# A nanobody against 4a-hydroxytetrahydrobiopterin dehydratase

Our target is 4a-hydroxytetrahydrobiopterin dehydratase from Ignavibacteriota, or possibly one domain of it: MSLLDKSELDKYSTEIKGWDFFDKKIFKEFVFKNFSDALSFTLQVGIESEKKDHHPDICLHSWNKVNITLSTHSQGGITKKDIELAKIIDEL

Our starting binder is a nanobody of 123 residues: QVQLQESGGGLVQPGGSLRLSCAASGDFFRINTVGWYRQAPGHQRELVAVKLSEDREMYTESVKGRFTISRDNARKMVYLQMNSLKPEDTAVYYCNARRIGPSSDSGPYYDYWGQGTQVTVSS

Folding the sequences together gives this model.
Amino acid sequence: MSLLDKSELDKYSTEIKGWDFFDKKIFKEFVFKNFSDALSFTLQVGIESEKKDHHPDICLHSWNKVNITLSTHSQGGITKKDIELAKIIDEL
Amino acid sequence: QVQLQESGGGLVQPGGSLRLSCAASGDFFRINTVGWYRQAPGHQRELVAVKLSEDREMYTESVKGRFTISRDNARKMVYLQMNSLKPEDTAVYYCNARRIGPSSDSGPYYDYWGQGTQVTVSS
């Protein structure tokens, strides 16, 4: 597992729509119709993260919004693990 | 449905300040997220600041403590206050507005961009 270089980051930015790449992290804001859906999504992300042994910052805020921030802290940046989990999260 | 127009760019000496303004027209109240991006010659467009909600902002590391994003919904304005400017801040700055639909409905996410305003910090 290694850090993604600039060309790989540019490539993946077109593959994972809605994720912003900055400061060695990726993040995406998700919006739900109500608190229950947002909380359910938060828990589903947590479950998938545990399965992959890769844990994002998960922030449920503003009653119906969830912000997901991913990085590989041990490598100090973005790795393929971050991209792979982002794709899983987009399918939930 | 949203049009954005930046203003306030210009030439400034190192250590100076500028305030960028972004006037929105159209359906601004549906915009979830506003932001500022920049692109220097020969570089990819990069995020500078994003405002996710009334009390949640994110800044790229190189501008933390120097730049402040703000949003005025009544006036349909987005601002970027830039202090302690450095030559490396030289770029075209773009205002961004983003509407994010509910994820469970496969709702579209919409990006709206302005035309950009040049900021030049001369040494």
């Amino acid at each position: 597992m290694s850090l993604l270089d600039k060309s790989e980051l540019d490539k993946y930015s077109t593959e994972i729509k809605g994720w912003d790449f900055f400061d060695k992290k990726i993040f995406k804001e998700f919006v739900f119709k109500n608190f229950s859906d947002a909380l359910s999504f938060t828990l589903q992300v947590g479950i998938e993260s545990e399965k992959k042994d890769h844990h994002p910052d998960i922030c449920l805020h503003s009653w119906n919004k969830v912000n997901i921030t991913l990085s590989t802290h041990s490598q100090g940046g973005i790795t393929k693990k971050d991209i792979e989990l982002a794709k899983i999260i987009d399918e939930l | 449905q949203v049009q954005l127009q930046e203003s306030g760019g210009g030439l400034v000496q190192p250590g100076g300040s500028l305030r960028l303004s972004c006037a929105a027209s159209g359906d601004f109240f549906r915009i979830n997220t506003v932001g500022w991006y920049r692109q220097a010659p020969g570089h990819q467009r990069e995020l500078v600041a994003v405002k996710l909600s009334e009390d949640r902002e994110m800044y790229t590391e190189s501008v933390k403590g120097r730049f402040t994003i703000s949003r005025d919904n009544a006036r349909k304005m987005v601002y970027l206050q830039m202090n302690s400017l450095k030559p490396e801040d030289t770029a075209v700055y773009y205002c961004n507005a983003r509407r994010i639909g509910p994820s469970s409905d496969s709702g579209p996410y919409y990006d709206y961009w302005g035309q950009g305003t040049q900021v030049t910090v001369s040494s």

The site spans target strands carrying Phe27, Glu29, Val31, Cys59 and His61, and a loop carrying Asp20, Phe22 and Asp23. Numbering is sequential along each chain, with no antibody scheme. Every structure and outcome here is computed, so take them as plausible estimates, not measurements.

At the outset, binder Leu47, Val50 and Met58 cover the target's Phe22–Phe27 patch, and binder Arg56 lies against target Cys59 and His61. Target Asp20 takes a hydrogen bond from binder Tyr37 and a salt bridge from binder Arg98. In CDR3, Ile100 rests on target Glu29 and Val31, and Ser103 pairs backbones with that valine.

## CDR3 and its neighbouring loops

Trial 1 is L52T/M58F/S103I/Y109N. Of the two, the starting design and this variant, the better predicted binder is the starting design. The substitutions replace Met58 on the target's aromatic patch, Ser103 beside target Val31, and the lightly engaged Leu52 and Tyr109. Bulkier side chains at 58 or 103 may fit poorly, but the variant cannot be placed reliably, so we cannot tell.

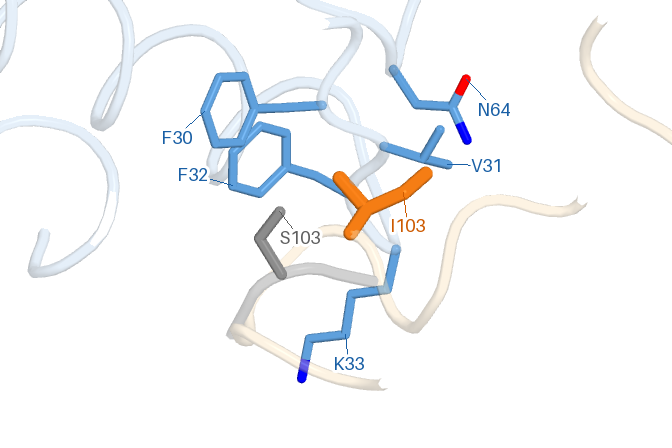
S103I, laid onto the earlier pose near target Phe30, Val31, Phe32 and Lys33, with the old side chain gray, the new one orange and target residues blue. These views use one predicted model apiece and draw its polar contacts as dashes; some don't hold up in repeat predictions, and the text doesn't count them.

Trial 2 is Y59H/R98S/P102T/S103L, and its predicted consequence for complex formation is a loss. Again, no dependable pose emerges. Binder Tyr59 and Pro102 only graze the target, but serine cannot replace Arg98's salt bridge to target Asp20, and leucine adds bulk at 103. Either could matter. The start remains our working design.

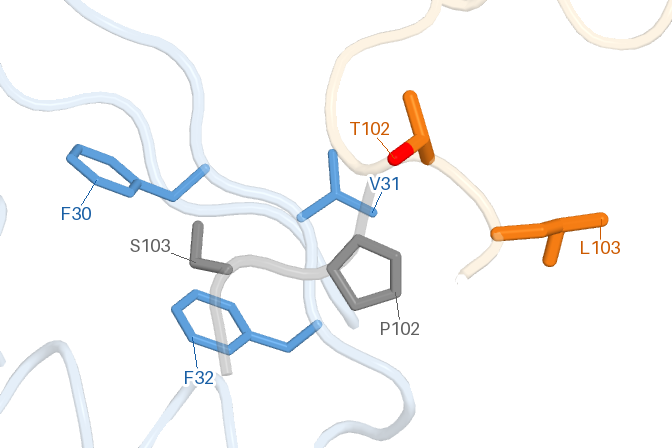
S103L and P102T, laid onto the earlier pose beside target Phe30, Val31 and Phe32.

Trial 3 brings T33L, and predicted affinity improves. This CDR1 threonine has no lasting contact, whereas leucine reaches target Glu29. Glutamate has a hydrocarbon stem beneath its charge, and covering it may outweigh binder Val50's lost contact with target Phe27. We keep Leu33.

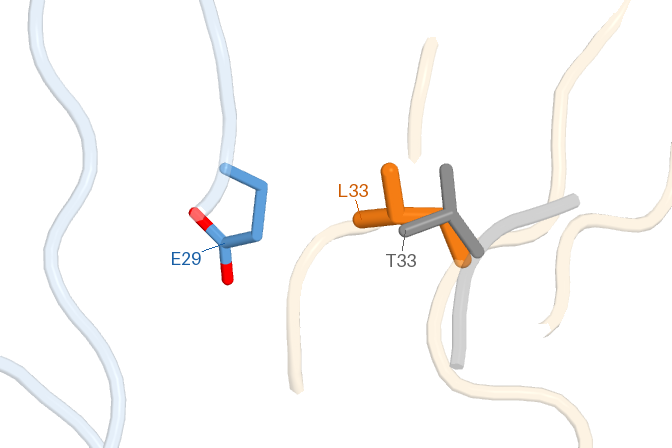
T33L with target Glu29.

When R56M/D105G is introduced in trial 4, the modelled complex is tighter. In CDR2, Met56 lies against target Cys59 and His61 as arginine does, but without a charge to accommodate. In CDR3, Asp105 has no steady partner, while Gly105 skims a region including target Asp90 and Glu91, so removing the acid may ease repulsion. Binder Leu52 also gains target Glu29, and binder Arg98 bonds to the backbone of target Gly18. Both substitutions go forward, with the credit unresolved.

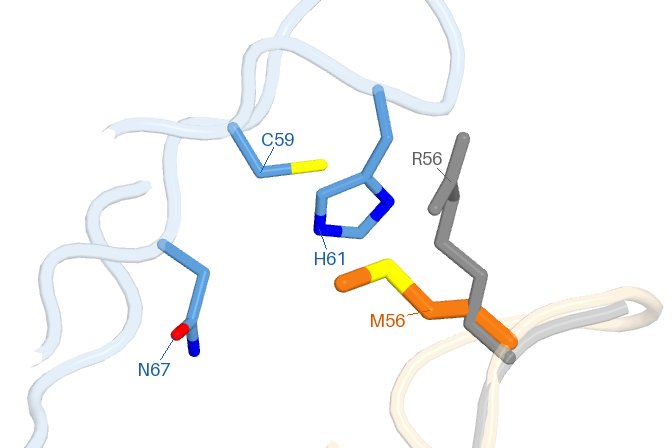
R56M with target Cys59, His61 and Asn67.

Trial 5 sets G101E/S103G/S106G/Y109H against the working design, and its computed binding is judged better. Ser103 by now only brushes target Val31, and Gly103 restores the backbone hydrogen bond. Position 106 switches its backbone partner from target Asp90 to the same valine. Tyr109 lies on target Lys17 and Gly18, bonding to the latter's backbone; His109 lies on Gly18 and Lys28 and bonds to the backbone of target Glu29. Position 101 stays marginal.

Binder Pro102 also settles onto target Val31 and Phe32, while Leu52 leaves target Glu29. Glycine's backbone freedom plausibly helps CDR3 fit this strand, though no substitution is isolated. We carry all four forward.

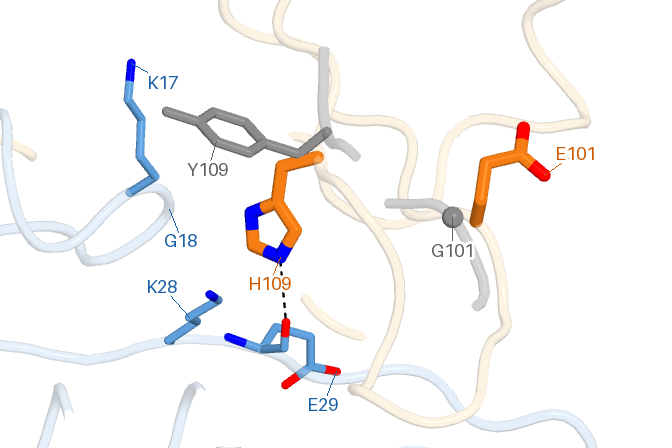
Y109H and G101E with target Lys17, Gly18, Lys28 and Glu29.

## CDR2 and the target's strands

In trial 6, L52M/S53D leaves the nanobody an about equally good binder, by prediction. Asp53 turns serine's glancing contacts with target His61 and Ser62 into hydrogen bonds, while Met52 loosens leucine's contact with target Asn67. The effects may cancel, or both may be small. Neither substitution is kept.

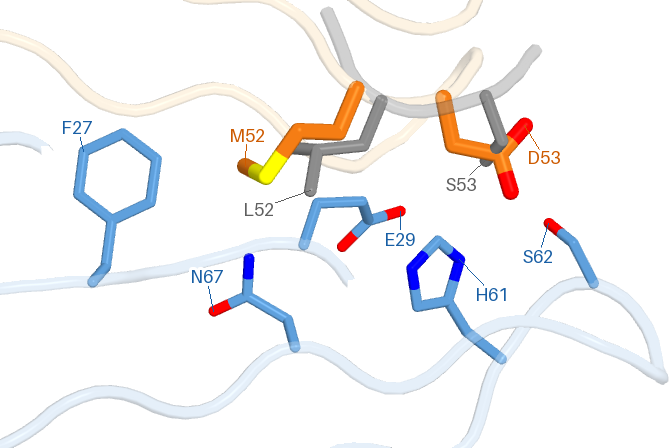
L52M/S53D with target Phe27, Glu29, His61, Ser62 and Asn67.

Trial 7 is L52I, and between it and the working design, the better predicted binder is the variant. Leucine rests on target Asn67; isoleucine, branching closer to the backbone, sits on target Phe27 and Glu29. Since the two are isomers, shape is the likely explanation. Binder Val50 gains target Phe22, and Met56 picks up target Asn67. Framework Glu61 gives up its backbone hydrogen bond to target Asp23, but their negative charges are no longer close. Ile52 joins the working design.

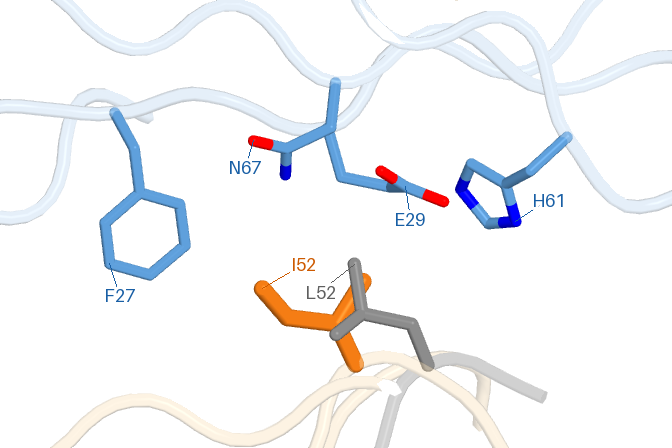
L52I with target Phe27, Glu29, His61 and Asn67.

Trial 8, D55R, makes essentially no difference to predicted complex formation. Neither side chain holds a target contact, which probably explains why a charge reversal passes unnoticed, although binder Thr60 loses its hydrogen bond to target Asp23. Asp55 stays.

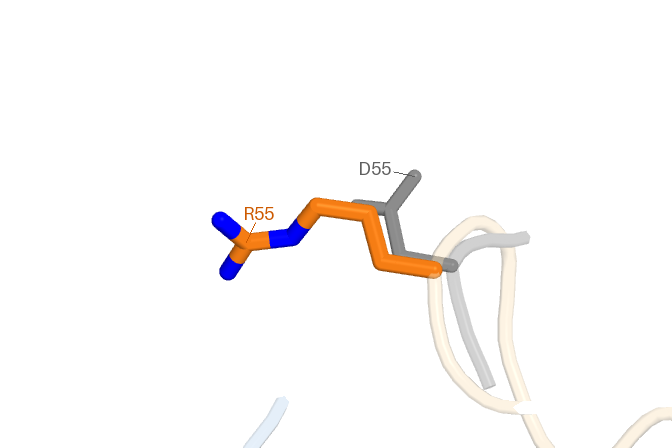
D55R, with no target residue close enough to draw.

## CDR3, CDR1 and the rim of the site

For trial 9 we have M56I/R99Y/G106A/H109E, and predicted affinity worsens. Ile56 keeps target His61 but drops Cys59 and Asn67. Ala106 trades the backbone bond to target Val31 for packing against Phe30 and Asp90. Glu109 loses histidine's packing and backbone bond, perhaps repelled by target Glu29. Position 99 has no steady contact either way. Several losses could contribute, and we keep none of these substitutions.

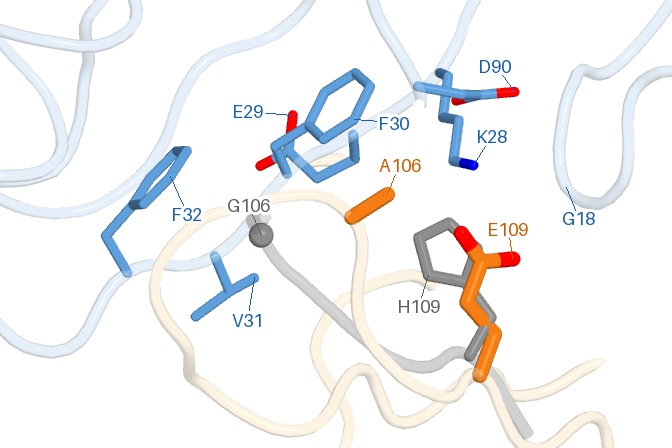
G106A and H109E with target Gly18, Lys28 through Phe32, and Asp90.

With F29S/E57S in trial 10, the modelled complex is about as tight as before. Neither binder position engages the target, before or after. Binder Ile52 slips off target Glu29 at no evident cost, and the working design stands.

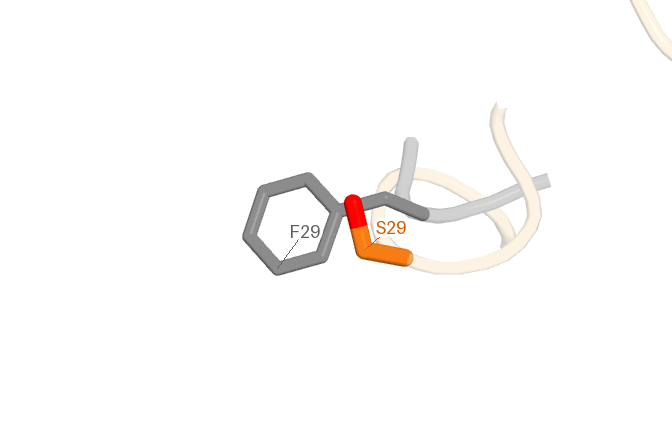
F29S, with no target residue within drawing range.

Trial 11 compares N32D with the working design, and predicted binding comes out roughly equivalent. Asn32 in CDR1 just reaches target Val31 and Lys65; aspartate forms a salt bridge with that lysine, while Ile52 again loses target Glu29. A salt bridge at the rim may barely repay the cost of shedding water. We retain Asn32.

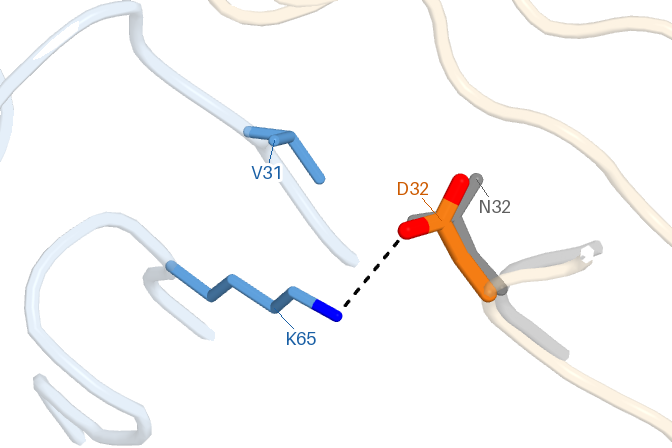
N32D with target Val31 and Lys65.

In trial 12, F29S/I52L/G105P/G106P leaves the nanobody a weaker predicted binder. Binder position 29 remains uninvolved, and Leu52 exchanges target Phe27 for Asn67, undoing an earlier gain. Position 105 shifts its light touch from target Phe30 and Phe32 to Leu92. Pro106 lies against those phenylalanines but loses the backbone bond to target Val31, possibly because proline is rigid and lacks an amide hydrogen. We set the variant aside.

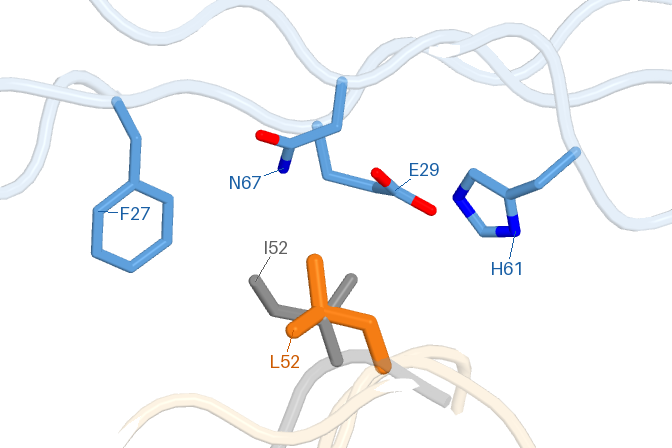
I52L with target Phe27, Glu29, His61 and Asn67.

Trial 13 is F29S alone. Of this variant and the working design, neither is predicted to bind better. Phenylalanine and serine both lack steady target contacts, suggesting that the previous loss comes from the other substitutions. Binder Phe29 stays.

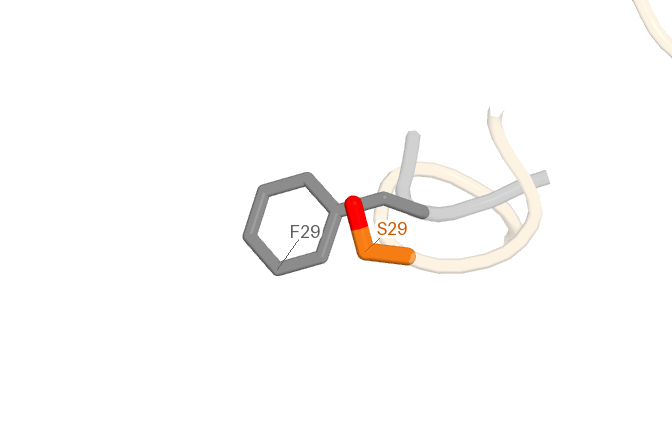
F29S, with no target residue near enough to show.

Trial 14 is L33R/G105V, and the computed consequence for binding is a loss. Arg33 abandons leucine's contact with target Glu29 for a salt bridge to target Asp20, while Val105 leaves glycine's faint contacts to lean on target Leu92. Binder Tyr37 loses target Asp20, and Leu47 loses target Phe27. The new arginine may compete for an aspartate that is already well served, though valine could also distort CDR3. Neither is adopted.

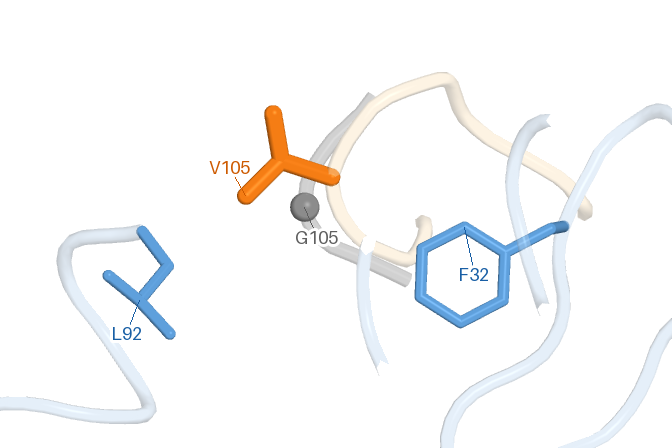
G105V with target Phe32 and Leu92.

Trial 15 brings P108E, and predicted affinity is about maintained. Neither residue at this CDR3 position finds a lasting partner on the target, so the added charge presumably faces solvent. We stay with Pro108.

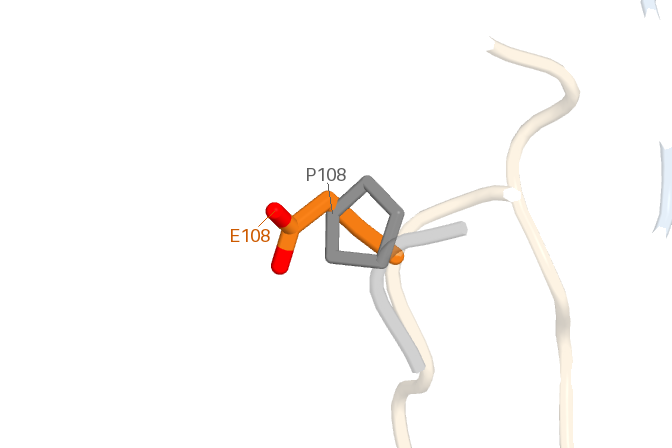
P108E, with no target residue close enough to appear.

When I100N/G105D/G106L/H109L is introduced in trial 16, the complex is predicted to be far weaker. Ile100, which covers target Glu29 and Val31, becomes polar. Gly105 and the backbone-bonded Gly106 acquire side chains, and leucine replaces His109, the partner of target Glu29's backbone. CDR3 plausibly loses several supports together, but without a trustworthy pose we cannot divide the blame. The working design is unchanged.

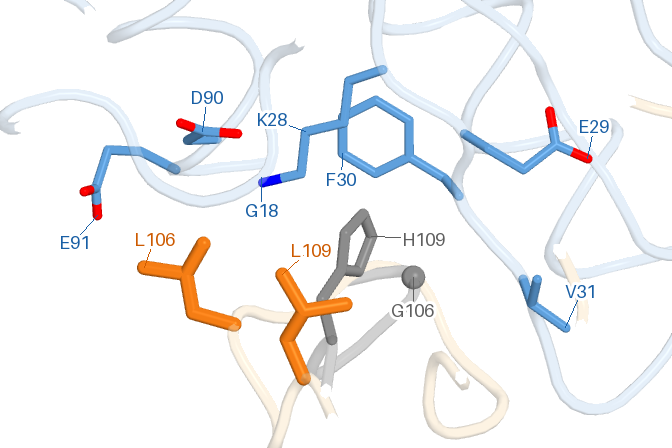
G106L and H109L, laid onto the earlier pose near target Gly18, Lys28 through Val31, Asp90 and Glu91.

In trial 17, P102L is expected to leave the nanobody a weaker binder. Both residues lie against target Val31, Phe32 and Lys33, so the local contacts do not explain it. Elsewhere, binder Leu47, Val50 and Ile52 lose target Asp20, Phe22 and Glu29, respectively. Proline may hold a loop shape that seats the rest of the interface, and it stays.

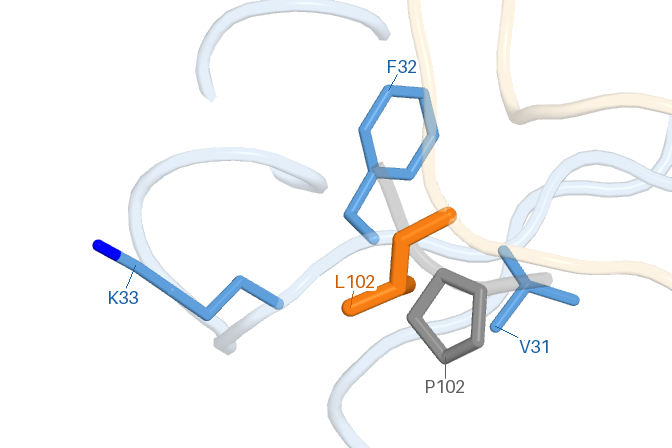
P102L with target Val31, Phe32 and Lys33.

## The whole interface

The best design overall comes from trial 7 and carries T33L/L52I/R56M/G101E/S103G/D105G/S106G/Y109H. It is predicted to bind far better than the start, with a confidently modelled interface.

Here is its sequence: QVQLQESGGGLVQPGGSLRLSCAASGDFFRINLVGWYRQAPGHQRELVAVKISEDMEMYTESVKGRFTISRDNARKMVYLQMNSLKPEDTAVYYCNARRIEPGSGGGPHYDYWGQGTQVTVSS

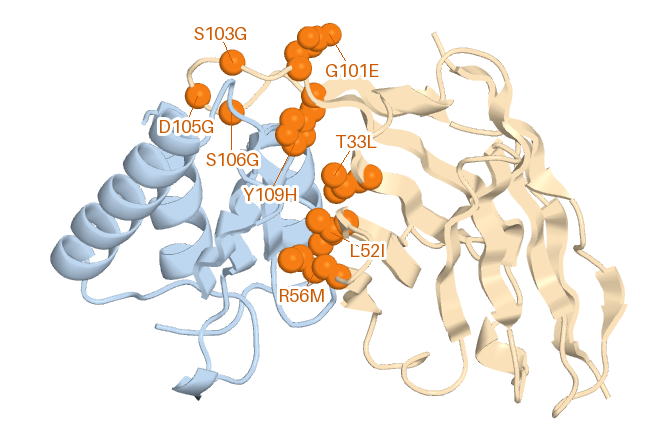
The final complex, with the target pale blue, the binder pale orange and side chains that differ from the start as orange spheres.

So what does this target want? The predictions favor nonpolar side chains across its strands and aromatic patch: binder Leu47, Val50 and Met58 on target Phe22 and Phe27, Leu33 and the β-branched Ile52 over target Glu29, and Met56 by target Cys59, His61 and Asn67. The acidic loop takes polar partners, with binder Tyr37 and Arg98 at target Asp20, and Thr60 at target Asp23.

In CDR3, they favor Ile100 and Pro102 around target Val31, glycines at 103 and 106 bonding to its backbone, Gly105 between them, and His109 at the backbone of target Glu29. Apart from Pro102, that evidence comes from grouped substitutions.

The predictions discourage leucine at 52 or 102, and combinations that enlarge those glycines, remove Arg98 or put arginine at 33. New polar contacts from binder positions 32 and 53 bring no predicted gain in the variants tried, and neither do substitutions at positions that stay clear of the target.